The target is a ParB/Sulfiredoxin domain-containing protein from Pseudomonadota.

Target sequence: MQTIYTIHAPDSEKLEHVIAEMRERGAPTIRVVDCGDFFMALEGSHRVPAAAVLGITPTLVVLEQDDLVDADSLDWQDYLQAGQQYTAAELAGEVRGHGNCSYSFDKL

Starting binder sequence: SSNNARIQTPDGEWINLAQYVEMLKREAAALRREVEATGSPEDRRRLERLQALIALAEEILREQ

Predicted structure:
């Protein structure tokens, strides 16, 4: 059982829509930072809970701590400066500071 | 329910899909009481969206 933390709580309408799409498309791919005991998700605040509802294991793309990520590739308008790059470690810190949404899966 | 995932509640409890659906139903019941008390069109739309999510999650639970 391993835990994924997400930065945003899911919105009910978006979550319903994402679940419906995922039933057709299968497992989502989610960029994450490995924090040892858990993963900090850089994306998929709706895709991760949708996978949990469907019992589908998400496919993880595990970033290295010093990998650079474009803020514009994330849906984090309230936390990041547009046009900036951040390290994966910095982004994991933002999820940790704001994340109160977590999901666990038997296999990751 | 044989779902391979768990969702953490605000209280820190790890719940399965069946328990998650029951939690959503409690939230919908509370929201319905607010709508009945206030007549808020915004809360009515939120309730409809939550009920749609519950219906889909129940469908998934029945398939498993």
């Amino acid at each position: 059982m391993q835990t994924i933390y997400t930065i945003h709580a899911p919105d009910s309408e978006k979550l319903e829509h994402v679940i419906a799409e995922m039933r057709e498309r299968g497992a989502p791919t989610i960029r994450v930072v490995d924090c040892g005991d858990f993963f900090m998700a850089l994306e998929g605040s709706h895709r991760v809970p949708a996978a949990a509802v469907l019992g589908i294991t998400p496919t993880l793309v595990v970033l290295e701590q010093d990998d650079l990520v474009d803020a514009d590739s994330l849906d984090w308008q309230d936390y990041l400066q547009a046009g900036q790059q951040y390290t994966a470690a910095e982004l994991a810190g933002e999820v940790r500071g704001h994340g109160n949404c977590s999901y666990s899966f038997d296999k990751l | 329910s044989s779902n391979n995932a768990r969702i953490q509640t605000p209280d820190g409890e790890w719940i399965n899909l069946a328990q998650y659906v029951e939690m959503l139903k409690r939230e919908a019941a509370a929201l319905r009481r607010e709508v009945e008390a206030t007549g808020s069109p915004e809360d009515r739309r939120r309730l409809e969206r939550l009920q749609a999510l519950i219906a889909l999650a129940e469908e998934i639970l029945r398939e498993q």

Every complex described here is a computed model, and every binding outcome is a prediction rather than a measurement.

The first mutant, L56A/I60V, alters the binder's second helix, where L56 rests against target E16 and I19, and I60 against target L54. Predicted binding worsens sharply, and the starting design remains the baseline. No reliable complex emerges. Both mutations shorten nonpolar side chains, which probably leaves the target's helical surface poorly covered.

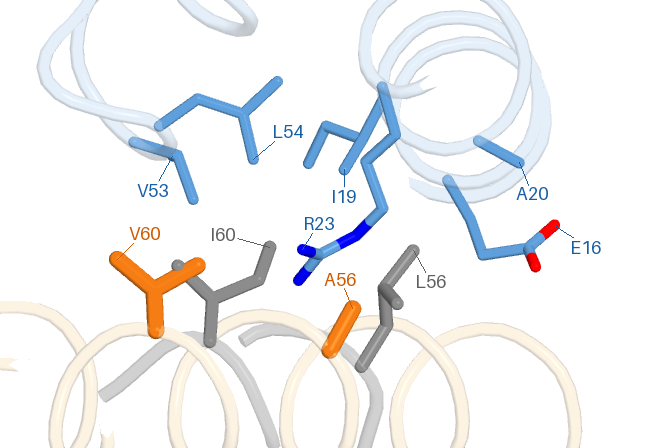
L56A/I60V near target E16, I19 and L54, with old side chains gray, new ones orange and target residues blue. Here and below, any dashes link polar atoms that lie close in one sampled model; the text counts only contacts that most of the models share.

A5E/Y20Q changes binder A5, in a loop against target A52 and F105, and Y20, which touches target V53 from the first helix. The mutant is predicted to perform far worse than the baseline. Its placement is uncertain, but burying a charge at position 5 or losing the ring at 20 could each be costly.

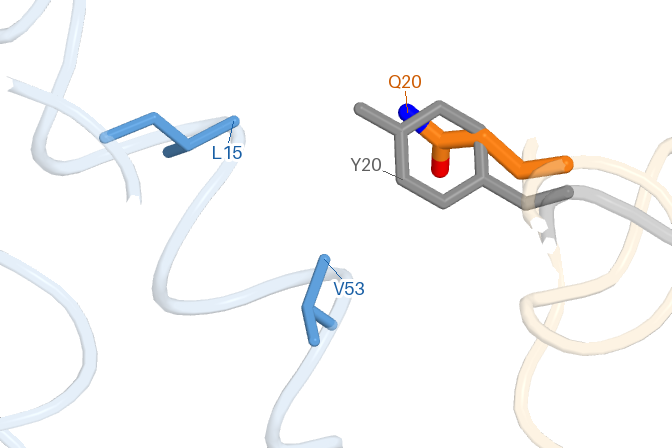
Y20Q overlaid on the baseline pose, with target L15 and V53.

In N4P/R49V, the original N4 touches target G55 and D106 and hydrogen-bonds to T57 and the D106 backbone, while R49 forms a salt bridge with target E13. Predicted binding goes up, and both mutations enter the baseline. P4 keeps only the packing on D106, V49 lies against target S12 and E13, and binder I60 gains target V53. A stiffer loop or a compact nonpolar contact may outweigh the lost polar bonds.

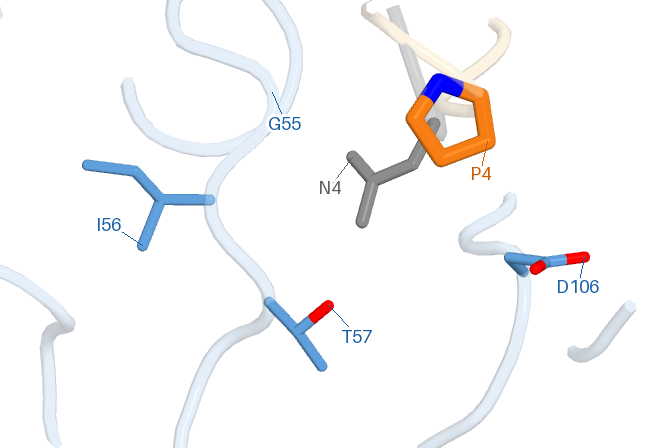
N4P with target G55, T57 and D106.

N3Q/R6L replaces N3, which touches target G55 and hydrogen-bonds to the backbone of target A52 and V53, and R6, which touches target M1 and pairs backbones with S104. Estimated affinity is close to that of the baseline, which is retained. Q3 only grazes D106, and P4 loses its packing there. L6 preserves both contacts of arginine, as suits a strand position that bonds through its main chain.

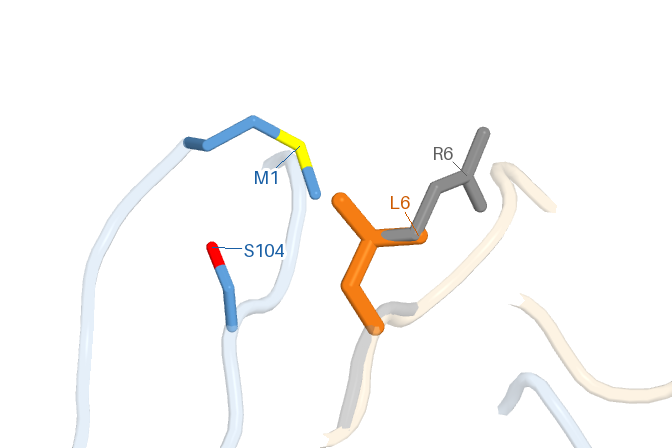
R6L with target M1 and S104.

A5M/E59K changes the alanine against target A52 and F105, along with the glutamate that pairs with target R23. Binding is predicted to worsen greatly, and the model cannot place the binder with confidence. Methionine may crowd the alanine's niche, while lysine would bring a like charge toward R23.

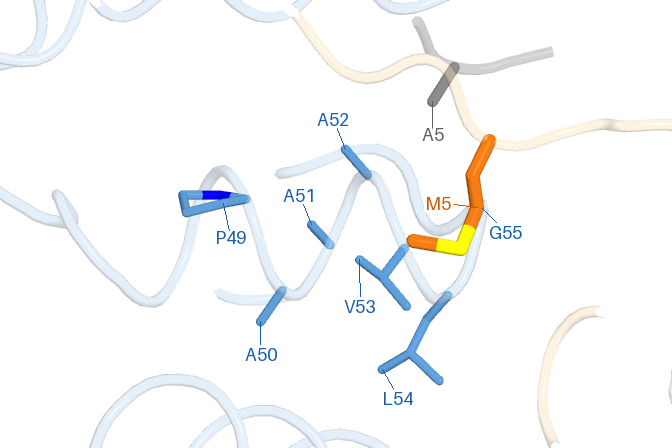
A5M overlaid on the baseline pose, with target A52, V53 and neighboring residues.

W14Y/L56Y replaces W14, which lies across target T3, S102, Y103 and S104, and L56, beside target E16 and I19. In the prediction, this mutant performs far below the baseline. No dependable pose is found. Tyrosine may cover the target's strands less fully than tryptophan, or fit poorly in the space leucine occupies.

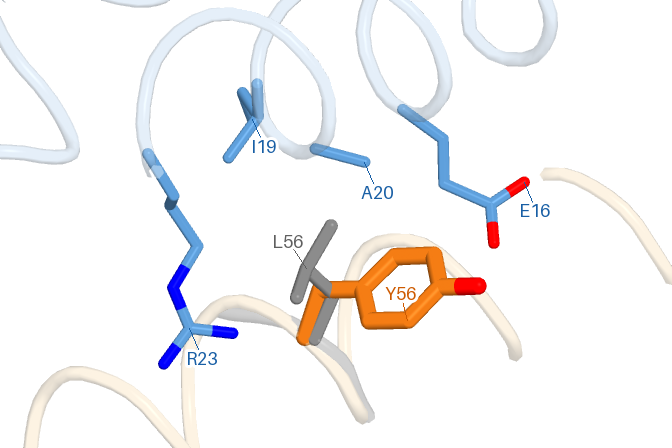
L56Y overlaid on the baseline pose, with target E16, I19, A20 and R23.

N3L/A5S alters the loop where N3 bonds to the backbone of target A52 and V53, and A5 meets target A52 and F105. Predicted binding goes down steeply, leaving no trustworthy complex. Leucine cannot make asparagine's side-chain hydrogen bonds, but Q3 also gives them up without a net penalty. Suspicion therefore leans toward serine's hydroxyl in a nonpolar niche.

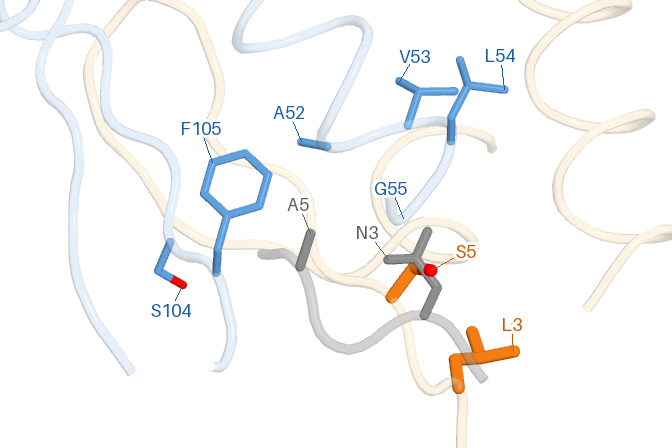
N3L/A5S overlaid on the baseline pose, with target A52, V53, G55 and F105.

I7M/W14A changes both binder strands: I7 contacts target A52 and Y103, and W14 spans target T3 and S102 through S104. Estimated affinity is far lower than the baseline's. The binder has no well-defined placement. Removing the broad indole ring is a plausible cause, although flexible methionine may also support the strand less well than branched isoleucine.

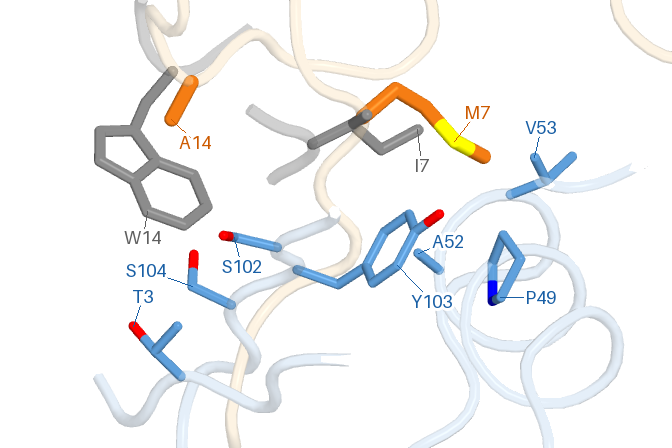
I7M/W14A overlaid on the baseline pose, with target T3, A52 and S102 through S104.

I15L/A52R changes binder I15, which has no lasting target contact, and binder A52, which just brushes target E16. Predicted binding improves, making this mutant the baseline. R52 lies along E16 and forms a salt bridge with it, while L15 still has no steady contact and binder R6 loses target M1. The new charge pair is the likeliest explanation, though L15 could contribute through the fold.

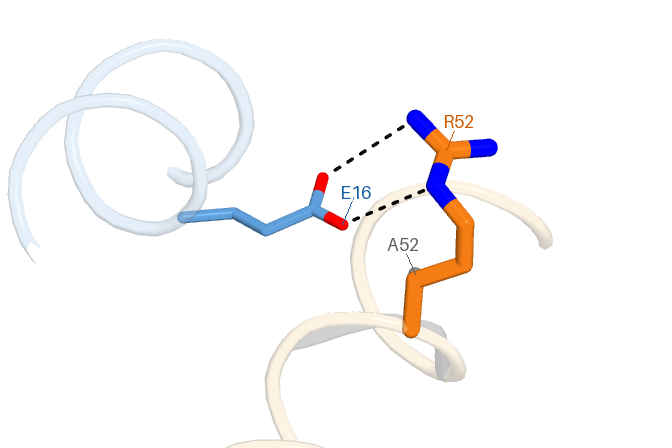
A52R with target E16.

P4N/R52A restores two starting residues, removing the proline against target D106 and the arginine paired with target E16. The mutant is predicted to perform worse than the baseline. N4 hydrogen-bonds to the backbone of G55 and D106, but binder A52 hardly reaches E16. The recovered bonds apparently do not compensate for losing the salt bridge, the proline's rigidity, or both.

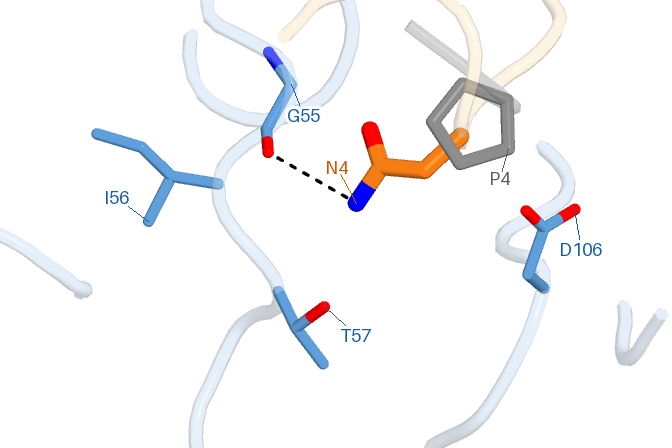
P4N with target G55, T57 and D106.

E59G/E63L replaces the glutamates that form salt bridges with target R23. Predicted binding goes down. G59 makes no steady contact and L63 only skims R23, although binder R6 gains a salt bridge with target D106. Leaving R23 without its acidic partners probably matters, and glycine may also weaken the helix.

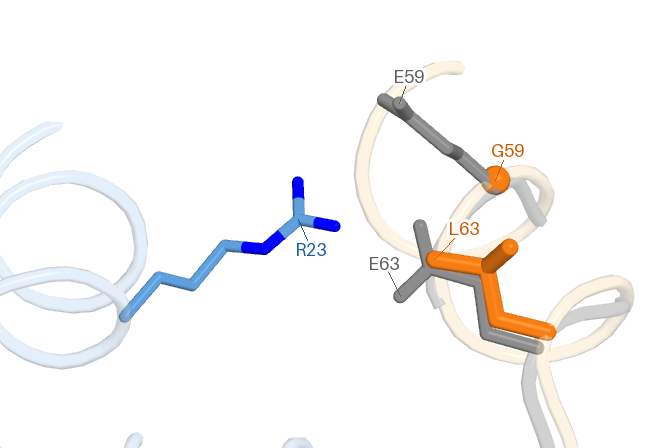
E59G/E63L with target R23.

L50Y/E59W changes L50, which lightly touches target S12, and E59, a partner of target R23. Affinity is estimated to be much lower than the baseline's. Neither ring makes more than glancing contact. Binder L53 loses target S12 and L56 loses target E16, while P4 gains contacts with target G55 and D106. Besides removing a salt bridge, the bulky replacements may displace the helix.

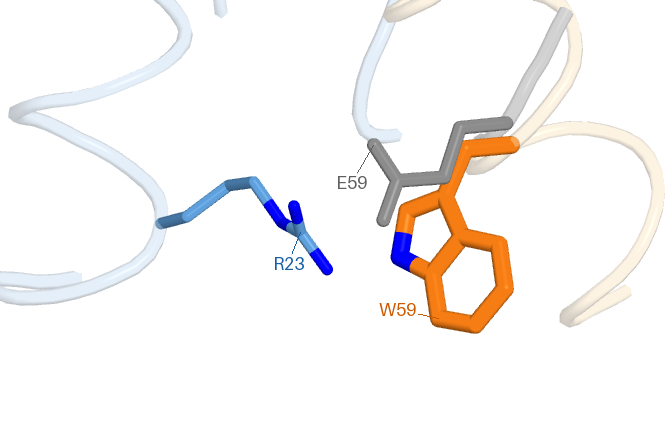
E59W with target R23.

V49K/L53R replaces V49, against target S12 and E13, and L53, against target S12, L15 and E16. Predicted binding worsens severely, with no credible pose. The nearby glutamates might seem to invite positive charges, but L53 covers a partly nonpolar patch where arginine would be costly to bury. It is the stronger suspect, since the starting design accommodates a basic residue at 49.

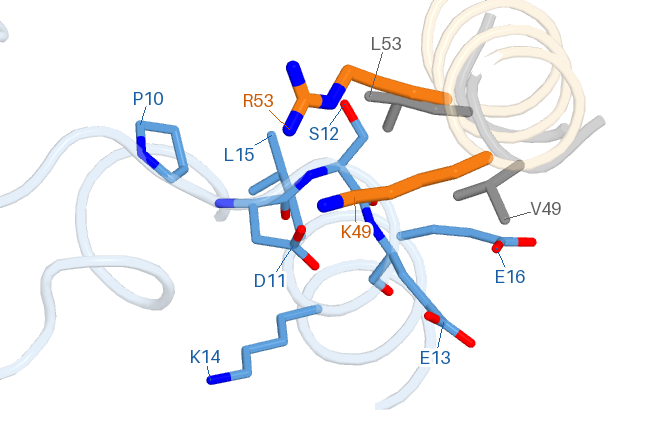
V49K/L53R overlaid on the baseline pose, with target S12, E13, L15 and E16.

L50F/E59N again changes the leucine at the edge of target S12 and the glutamate facing target R23. The mutant's predicted performance is below the baseline's. F50 remains marginal, N59 hydrogen-bonds to R23, and binder I7 loses target A52. A neutral amide seems an incomplete substitute for the acid, though F50 may share responsibility.

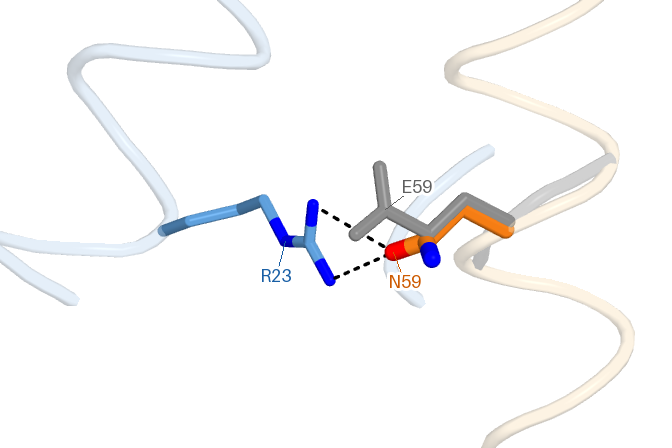
E59N with target R23.

Q8N/A57M changes Q8, which touches target S102 and bonds to it through both backbone and side chain, and A57, which has no steady target contact. Predicted binding goes up, and both mutations join the baseline. N8 retains the packing and backbone bond but loses the side-chain bond. M57 reaches target V53, while binder Y20 loses V53 and I7 loses target A52. Methionine's added nonpolar contact is a reasonable explanation, though it is not tested alone.

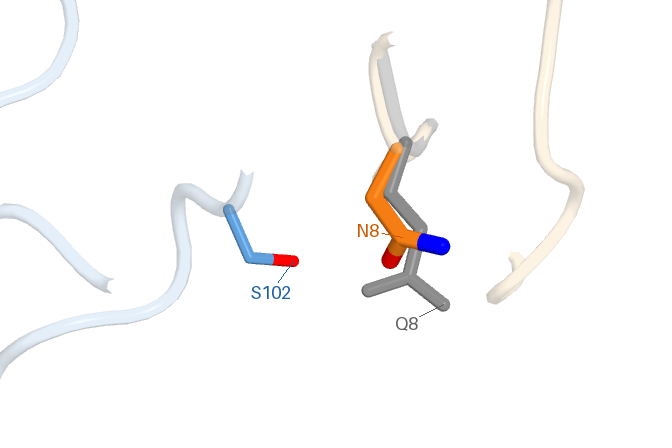
Q8N with target S102.

M57L/L61A replaces the methionine on target V53 and a leucine with no persistent target contact. Estimated affinity is lower than the baseline's. L57 still touches V53, A61 makes no steady contact, and binder N8 gains a hydrogen bond to target S102. These contacts do not explain the decline, which may reflect subtler fit or packing within the binder.

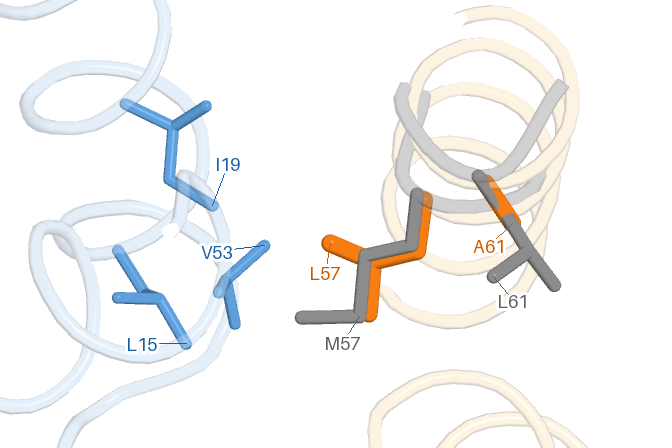
M57L/L61A with target L15, I19 and V53.

The best design overall carries N4P/Q8N/I15L/R49V/A52R/A57M. Its interface is modeled with confidence, and it is predicted to bind far better than the starting design.

Final binder sequence: SSNPARINTPDGEWLNLAQYVEMLKREAAALRREVEATGSPEDRRRLEVLQRLIALMEEILREQ

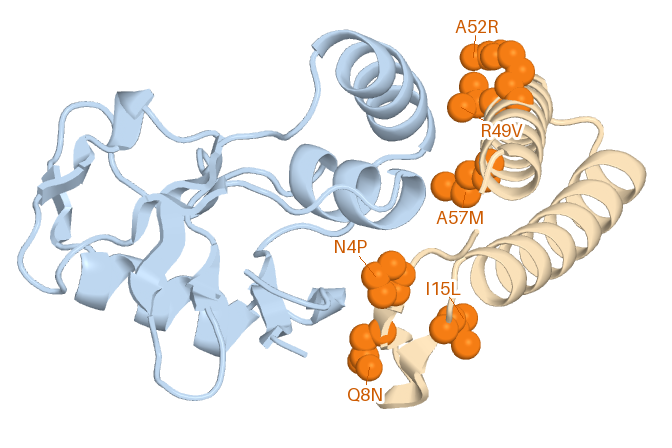
The final complex, with the target pale blue, the binder pale orange and side chains that differ from the start as orange spheres.

The predictions favor a binder that pairs with the target's strand while covering the neighboring helices. Binder positions 6 and 8 supply backbone bonds to target S104 and S102 and allow some side-chain variation. Beside them, the favored residues are isoleucine at 7 against target Y103, a broad tryptophan at 14, proline at 4 against target D106, and a small nonpolar alanine at 5 against target A52 and F105.

On the helical surface, the models favor aliphatic side chains. Binder V49, L53 and L56 cover the stretch from target S12 to I19, while L17, M57 and I60 gather around target V53. Complementary charges border this patch: binder R45 pairs with target E13, R52 with target E16, and E59 and E63 with target R23.

Because the mutations come in pairs, individual effects remain inferences. Even so, the predictions argue against enlarging A5 or making it polar, shrinking W14, charging position 53, trading L56 for a much smaller or an aromatic residue, and removing the acidic partners of target R23.